Antibody substitutions against an IclR helix-turn-helix protein

The target is an IclR helix-turn-helix domain-containing protein from Roseicitreum antarcticum, and the sequence used may be just one domain of it. The binding site is mostly helical, with a few neighbouring loop residues. The binder is an antibody Fv, with residues numbered sequentially along each chain. All structures and outcomes here are computed, and none has been confirmed by experiment.

Target sequence: MGMERDLGLDVLNPVERDIICALAEIAEGCKTAVRTEQLCAHELLSAVPASSLHRALRGLLTRGWISHPEGRKAGLFMLVR

Starting antibody: VH: QVQLVESGGGVVQPGRSLRLSCAASGFTFSDHDMHWVRQAPGKGLEWVAVIFYDEGYKYYADSVKGRFTISRDNSKNTLYLQMNSLRAEDTAVYYCAREEEFNGDPFGAIDIWGQGTMVTVSS VL: DIQMTQSPSTLSASVGDRVTITCRASQSVYNYLAWYQQKPGKAPKLLIYKASSLHSGVPLRFSGSGSGTEFTLTISSLQPDDFATYYCQQNYVNHTFGQGTKVEIK

Modelled complex:
Amino acid sequence: MGMERDLGLDVLNPVERDIICALAEIAEGCKTAVRTEQLCAHELLSAVPASSLHRALRGLLTRGWISHPEGRKAGLFMLVR
Amino acid sequence: QVQLVESGGGVVQPGRSLRLSCAASGFTFSDHDMHWVRQAPGKGLEWVAVIFYDEGYKYYADSVKGRFTISRDNSKNTLYLQMNSLRAEDTAVYYCAREEEFNGDPFGAIDIWGQGTMVTVSS
Amino acid sequence: DIQMTQSPSTLSASVGDRVTITCRASQSVYNYLAWYQQKPGKAPKLLIYKASSLHSGVPLRFSGSGSGTEFTLTISSLQPDDFATYYCQQNYVNHTFGQGTKVEIK
Repeated sequence: MGMERDLGLDVLNPVERDIICALAEIAEGCKTAVRTEQLCAHELLSAVPASSLHRALRGLLTRGWISHPEGRKAGLFMLVR
Repeated sequence: QVQLVESGGGVVQPGRSLRLSCAASGFTFSDHDMHWVRQAPGKGLEWVAVIFYDEGYKYYADSVKGRFTISRDNSKNTLYLQMNSLRAEDTAVYYCAREEEFNGDPFGAIDIWGQGTMVTVSS
Repeated sequence: DIQMTQSPSTLSASVGDRVTITCRASQSVYNYLAWYQQKPGKAPKLLIYKASSLHSGVPLRFSGSGSGTEFTLTISSLQPDDFATYYCQQNYVNHTFGQGTKVEIK
């Protein structure tokens, strides 16, 4: 509803927004790395095919919304903010 | 002068294998996700497979999983489709297709198609 | 899987007519919908991406609209070159094509 605009999410596509929301829920405001399987199991993302999830993660990484901890390239993600 | 040229089609018996190739030119091949899309005679378009430009991830339609393998060789600007255990229902024109990301959106669209190569699977 | 249903399957129209083709998705694909034109014996050609954005080099008589589950392709004044089959494709969740709409010129 209005939560997506409150977090500045209106510039992201729908799958990207759902990833950011899922990461924020799983991390509970902490800078905690989150595994791909935790994202896939989250209710916001459970119906998203792996290919669509990968494309959205790629977009978020490229634009700096998320990162890999300690220079890892896959499987583990954390919010930059 | 962006161009995709498929080759390797032909007539084969059920259970046999074929390997399709797609030569790309006029663009930076390694920047694009690449697809195979097929069209049975007189029928509509059916997506077959994609291979991503990053990390080499591959995804397939359920109808071809376990039988077909998509691959790419960026040093040769070439996309491949290895088709094993061919069935009559695989009879189609196979198109090589390039995906473009418009305005940085990772959910792009296919903007360039080859002319296709015909695969006929019959006894 | 998202099912894409086009209507009509075939339409006949005269040069100069306004032509509308519809595409319905079984669930929301937001605006991740493309339209393609295919002439007999030729590869498909991209017309519209993201529901309403005209691809480079496509004539201005083509336009797309819609979001969510309902989309339209409109040809404002049909030309002889527009005889073709048109496909919609969603690319939000995998890549699903509609069955196609054949446009025949009277």

In the starting model, heavy-chain Asp33, Asp54 and Glu101 form salt bridges with the target's Arg58, and heavy-chain Glu99 pairs with its Arg55. CDR-H2 covers the target's Ala50, Ser51 and His54, while the light chain meets target residues Asn13 to Val15, Pro49, Ser52 and Arg55. Each mutant is compared with the parent sequence, meaning the best design up to that point.

What happens with heavy-chain Y59R + E99W and light-chain Y92L together? The mutant comes out behind in the prediction. In the parent, heavy-chain Tyr59 in CDR-H2 rests against the target's Ala50 and Ser51, and heavy-chain Glu99 in CDR-H3 pairs with its Arg55. Light-chain Tyr92 in CDR-L3 touches the target's Val15 and makes a backbone hydrogen bond with its Ser52. The mutant has no reliable bound structure. Removing an acid and adding a base plausibly suits an arginine-rich site poorly, but no single substitution can be blamed.

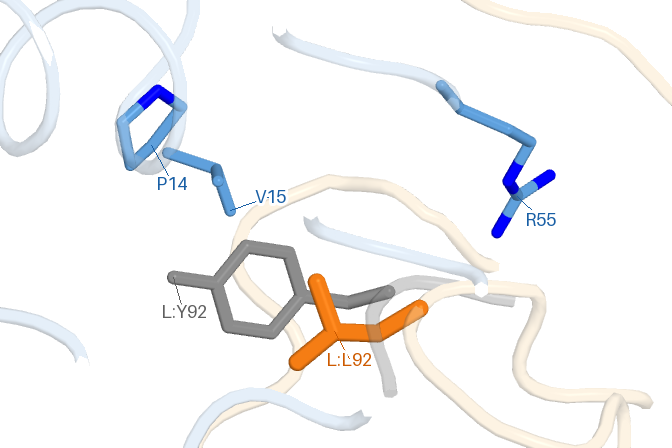
Light-chain Y92L is overlaid on the parent's pose near target Pro14, Val15 and Arg55, with the old side chain gray, the new one orange and target residues blue. Dashes in these pictures mark polar contacts in a single prediction; the text counts only contacts that most of the models share.

How does heavy-chain F107S fare? Predicted binding is reduced. Phe107, in CDR-H3, lies against the target's Val15, Ser52 and Arg55, whereas the serine mutant cannot be placed on the target with confidence. A small polar side chain probably leaves bare the surface that the ring covers.

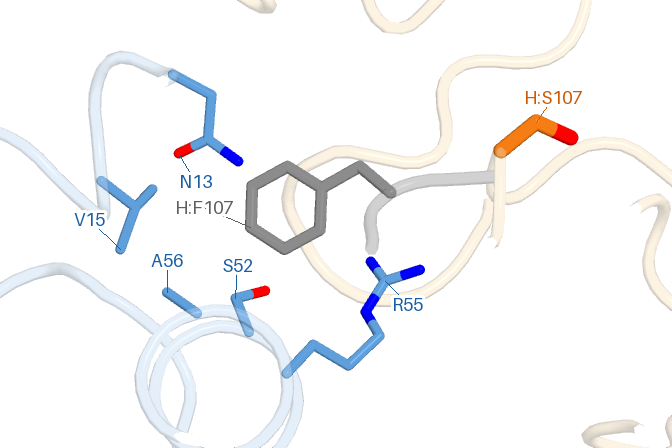
Heavy-chain F107S is overlaid on the parent's pose, with target Asn13, Val15, Ser52, Arg55 and Ala56.

What does heavy-chain G108E do? This mutant falls behind in the prediction. Gly108, in CDR-H3, only grazes the target's Arg55, and with glutamate the binding position becomes uncertain. An acid near arginine can be attractive, but there may be no room for a side chain here, or the loop may need glycine's backbone freedom.

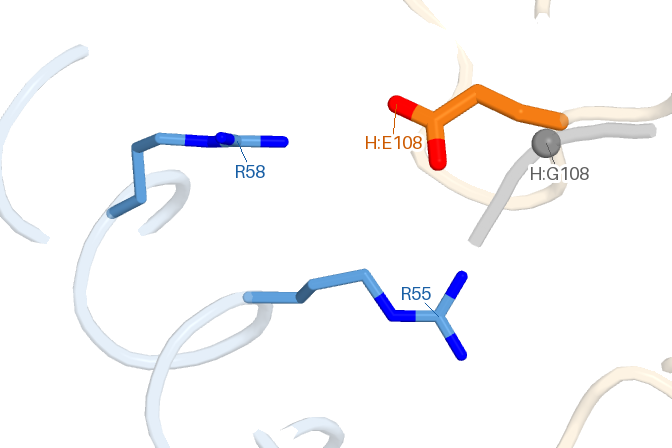
Heavy-chain G108E is overlaid on the parent's pose beside target Arg55 and Arg58.

What is the effect of light-chain N91Y? Predicted binding is improved, and the substitution joins the parent sequence. Both asparagine and tyrosine at this CDR-L3 position make a backbone hydrogen bond with the target's Arg55, while light-chain Tyr32 loses its packing against the target's Asn13. These contacts do not explain the gain.

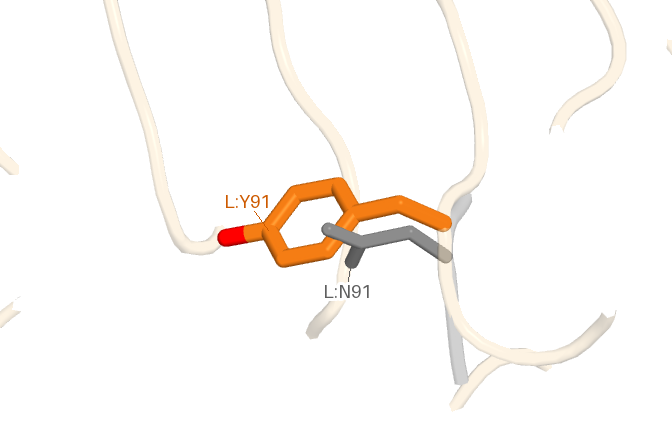
Light-chain N91Y is shown with no target residue near enough to be drawn.

How does heavy-chain F107R compare with this parent? It comes out far behind in the prediction. Phe107 now contacts the target's Val15, Ser52, Arg55 and Ala56, and the arginine mutant yields no dependable pose. Arginine is large but lacks the aromatic ring, and its charge may also be unwelcome beside the target's Arg55.

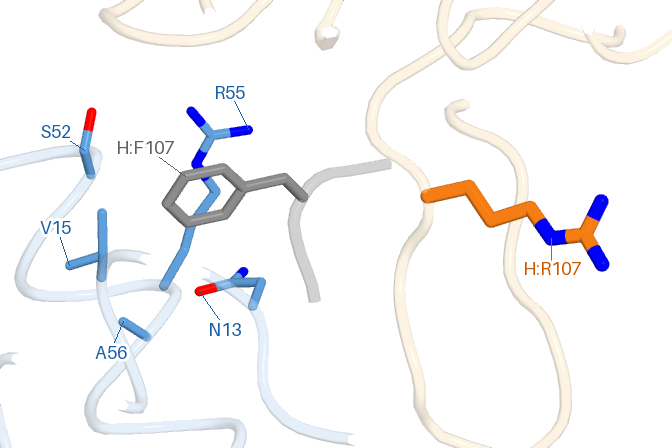
Heavy-chain F107R is overlaid on the parent's pose among target Asn13, Val15, Ser52, Arg55 and Ala56.

What follows from light-chain Y32W? Predicted binding is greatly reduced. Tyr32, in CDR-L1, only brushes the target's Asn13 and Pro14, yet with tryptophan the complex is no longer modelled confidently. So slight a contact does not explain the size of the loss, though the bulkier ring might crowd neighbouring loops.

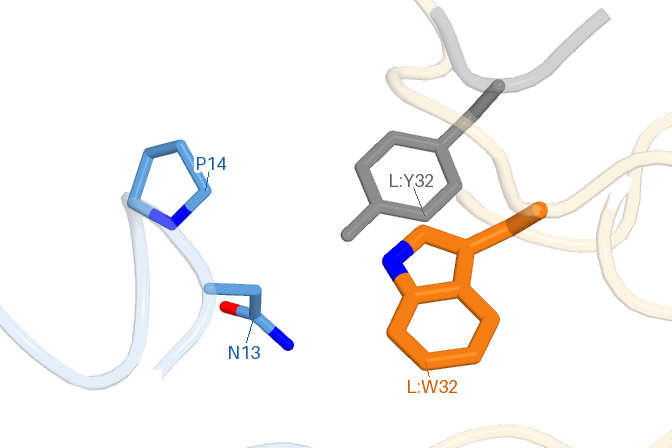
Light-chain Y32W appears beside target Asn13 and Pro14.

What about heavy-chain F107L? The prediction puts it far behind the parent. The phenylalanine's packing against the target's Val15, Ser52, Arg55 and Ala56 gives way to an uncertain pose. Leucine is hydrophobic too, so that property alone seems insufficient. Together with serine and arginine, it suggests that this spot favors a broad, flat ring.

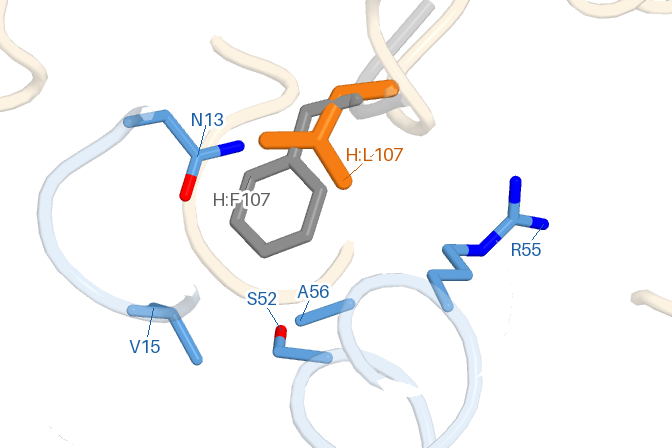
Heavy-chain F107L is shown with target Asn13, Val15, Ser52, Arg55 and Ala56.

How does heavy-chain D33N affect the design? Predicted binding is essentially unchanged, and the parent stays. Asp33, in CDR-H1, forms a salt bridge with the target's Arg58, while the neutral asparagine makes only a glancing contact with its Arg55. The bridge appears dispensable, perhaps because other heavy-chain acids lie near Arg58.

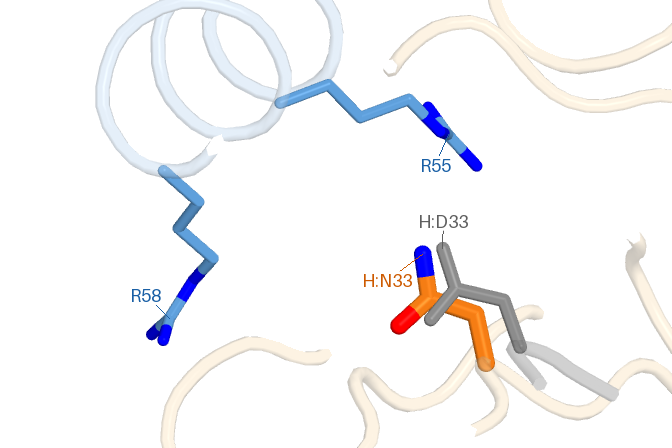
Heavy-chain D33N is shown next to target Arg55 and Arg58.

Where does light-chain V93D leave the design? It comes out ahead in the prediction and is carried forward alongside N91Y. Valine at this CDR-L3 position sits against the target's Pro49. Aspartate keeps that contact and adds a hydrogen bond to the target's Ser51, which valine's side chain cannot make.

Elsewhere, light-chain Tyr92 gains packing against the target's Pro49 and Ser52, and heavy-chain Asp33 gains a salt bridge with its Arg55, although light-chain Tyr91 loses its backbone bond to that arginine. The new polar contact and closer fit of CDR-L3 probably account for the gain.

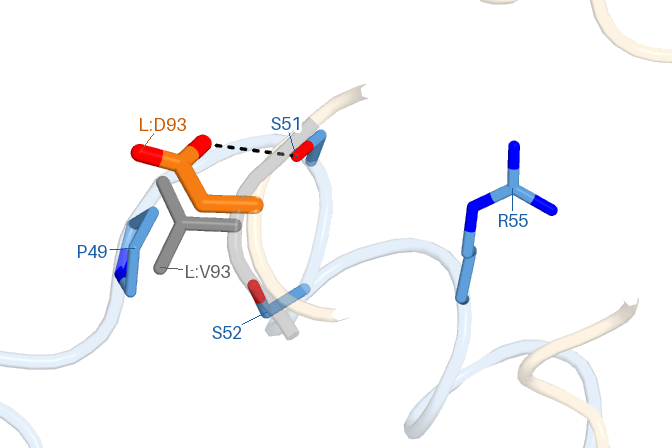
Light-chain V93D is shown with target Pro49, Ser51, Ser52 and Arg55.

What comes of combining heavy-chain N103D with light-chain Y91N + D93N? Predicted binding is about the same, so none is kept. Heavy-chain position 103, in CDR-H3, has no consistent target contact with either residue. Light-chain Asn91 recovers the backbone bond to the target's Arg55 that Tyr91 had lost. Light-chain Asn93 retains aspartate's contacts with the target's Pro49 and Ser51, suggesting that this hydrogen bond needs no charge.

Meanwhile, light-chain Tyr92 gains a backbone bond to the target's Arg55 but leaves its Val15, and heavy-chain Asp33 and Glu99 lose their salt bridges with Arg55. The gains and losses may cancel.

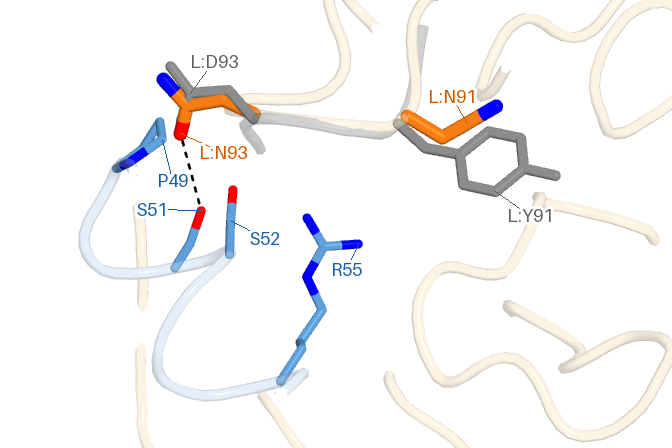
Light-chain D93N + Y91N is shown with target Pro49, Ser51, Ser52 and Arg55.

What comes of combining heavy-chain N103D with light-chain Y91N + H95G? The mutant comes out ahead in the prediction and becomes the parent sequence, retaining light-chain Asp93 and returning position 91 to asparagine. Light-chain His95, in CDR-L3, had only skimmed the target's Arg55, and none of the new residues contacts the target consistently.

The differences lie elsewhere. Heavy-chain Pro106 gains a backbone hydrogen bond with the target's Arg55, heavy-chain Phe107 trades the target's Ala56 for Asn13, and heavy-chain Tyr57 replaces Tyr59 as a hydrogen-bond partner of the target's His54. The effect is probably indirect, through how the loops settle. H95G is a candidate cause, but the previous mutant also differs at light-chain position 93, so it is not isolated.

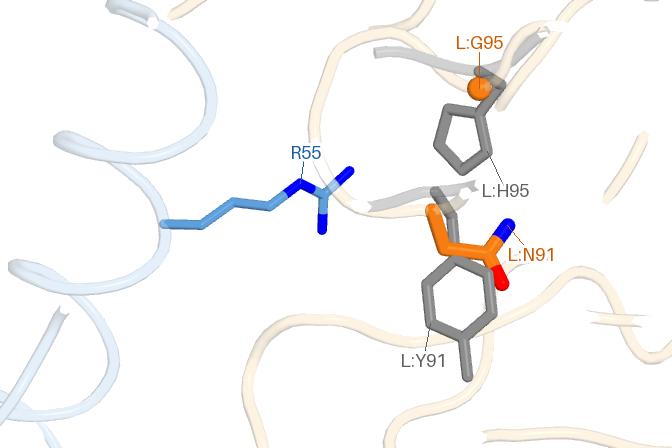
Light-chain H95G + Y91N is shown with target Arg55.

How does heavy-chain P106H perform? Predicted binding drops sharply. Pro106, in CDR-H3, nestles against the target's Glu16, Arg55 and Gly59 and makes the backbone bond with Arg55, whereas histidine holds no lasting contact. Heavy-chain Glu101 also loses its salt bridge with the target's Arg58, and heavy-chain Asp105 its hydrogen bond to Asn13.

The bond to the target's His54 passes back from heavy-chain Tyr57 to Tyr59, and heavy-chain Phe102 reaches the target's Gly59, without making up the loss. Proline's compact, rigid ring probably both fits the surface and shapes the loop.

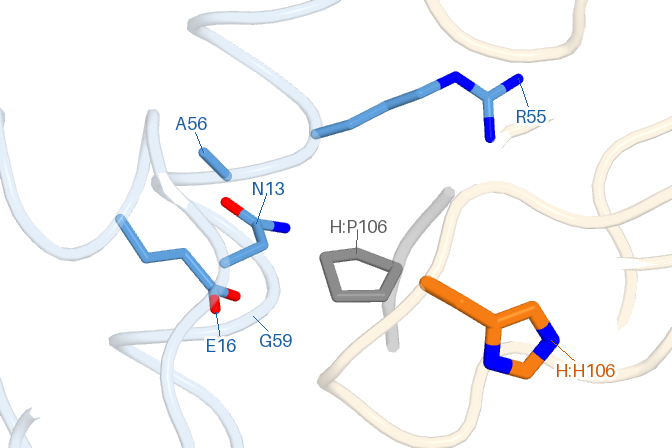
Heavy-chain P106H is shown among target Asn13, Glu16, Arg55, Ala56 and Gly59.

What happens with heavy-chain D33Y? The prediction is roughly level with the parent, which is retained. Asp33 bridges to the target's Arg55 and Arg58, while tyrosine simply lies against Arg55. Heavy-chain Phe52 gains packing against the target's Arg58, as heavy-chain Tyr53 and Glu101 lose their contacts with it. New packing may offset the lost charge pairs, and, as with asparagine, an acid seems optional here.

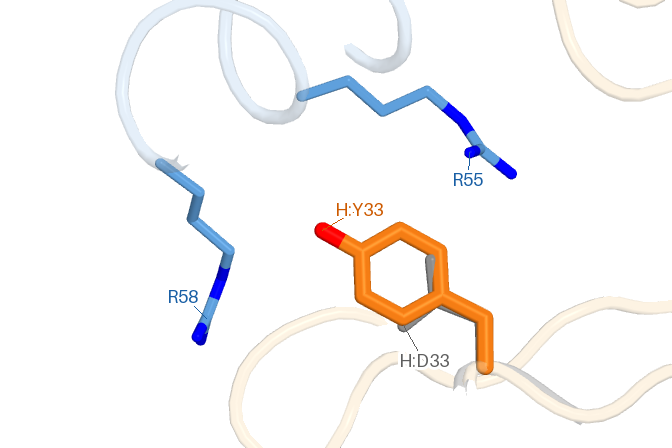
Heavy-chain D33Y is shown beside target Arg55 and Arg58.

How do heavy-chain Y57Q and light-chain Y30L + Y92S fare together? Predicted binding is much reduced. In the parent, heavy-chain Tyr57 in CDR-H2 packs and hydrogen-bonds with the target's His54, and light-chain Tyr30 in CDR-L1 covers its Pro14. Light-chain Tyr92 spans the target's Val15, Pro49 and Ser52, with a backbone bond to Ser52. The mutant has no trustworthy pose. Aromatic rings suit histidine and proline surfaces, so losing them is a likely cause, though their separate shares are unknown.

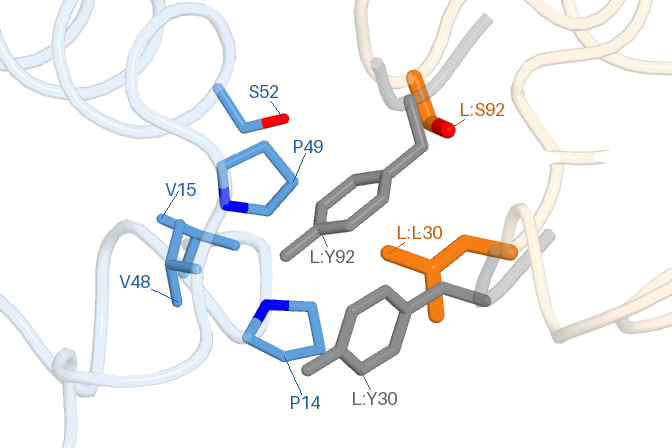
Light-chain Y92S + Y30L is shown with target Pro14, Val15, Val48, Pro49 and Ser52.

What does heavy-chain F107S do in the current parent? It comes out far behind in the prediction. Phe107 lies against the target's Asn13, Ser52 and Arg55, and serine keeps no stable contact. Heavy-chain Pro106 shifts toward the target's Asn13, losing Gly59 and the backbone bond with Arg55. In CDR-H2, Phe52 gains contact with the target's Ser51, and Asp54 replaces Tyr57 in bonding to its His54. The ring thus seems to support the neighbouring proline as well as making contacts of its own.

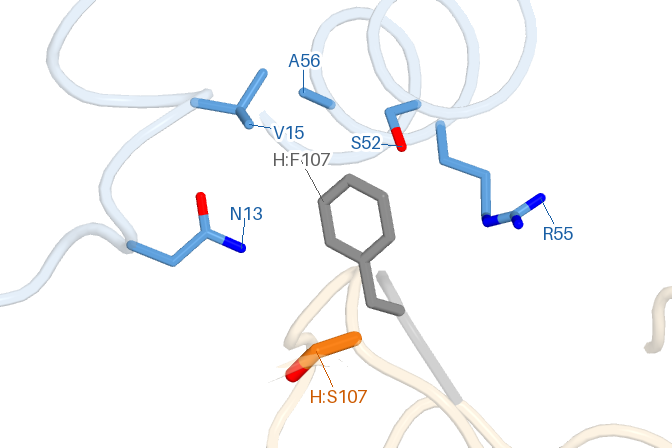
Heavy-chain F107S is shown with target Asn13, Val15, Ser52, Arg55 and Ala56.

The best design overall carries heavy-chain N103D and light-chain V93D + H95G. It comes out far ahead of the start in the prediction, with a moderately confident modelled interface.

Final antibody: VH: QVQLVESGGGVVQPGRSLRLSCAASGFTFSDHDMHWVRQAPGKGLEWVAVIFYDEGYKYYADSVKGRFTISRDNSKNTLYLQMNSLRAEDTAVYYCAREEEFDGDPFGAIDIWGQGTMVTVSS VL: DIQMTQSPSTLSASVGDRVTITCRASQSVYNYLAWYQQKPGKAPKLLIYKASSLHSGVPLRFSGSGSGTEFTLTISSLQPDDFATYYCQQNYDNGTFGQGTKVEIK

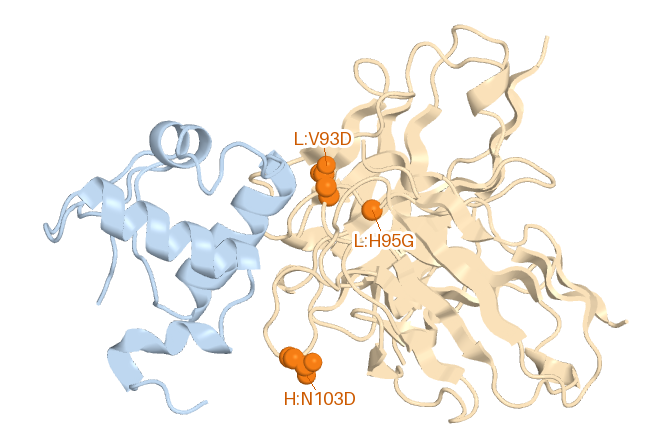
The whole final complex shows the target in pale blue and the antibody in pale orange, with side chains that differ from the start as orange spheres.

Against this target, the predictions favor a CDR-H3 with rigid proline at heavy-chain 106 and aromatic phenylalanine at 107, both against the target's Arg55. Heavy-chain Glu99 and Glu101 pair with the target's Arg55 and Arg58, though neither is tested alone, while heavy-chain 33 tolerates neutral residues. A hydrogen-bonding side chain at light-chain 93 suits the target's Ser51, and light-chain Gly95 with heavy-chain Asp103 is favored as part of a combination.

Tyrosines at heavy-chain 57 and 59 and light-chain 30 and 92 cover the target's His54, Ala50, Pro14 and Pro49, respectively, and appear worth keeping on the evidence of grouped substitutions. The predictions argue against serine, leucine or arginine at heavy-chain 107, histidine at 106, and added bulk such as glutamate at heavy-chain 108 or tryptophan at light-chain 32, even where the existing residue scarcely meets the target.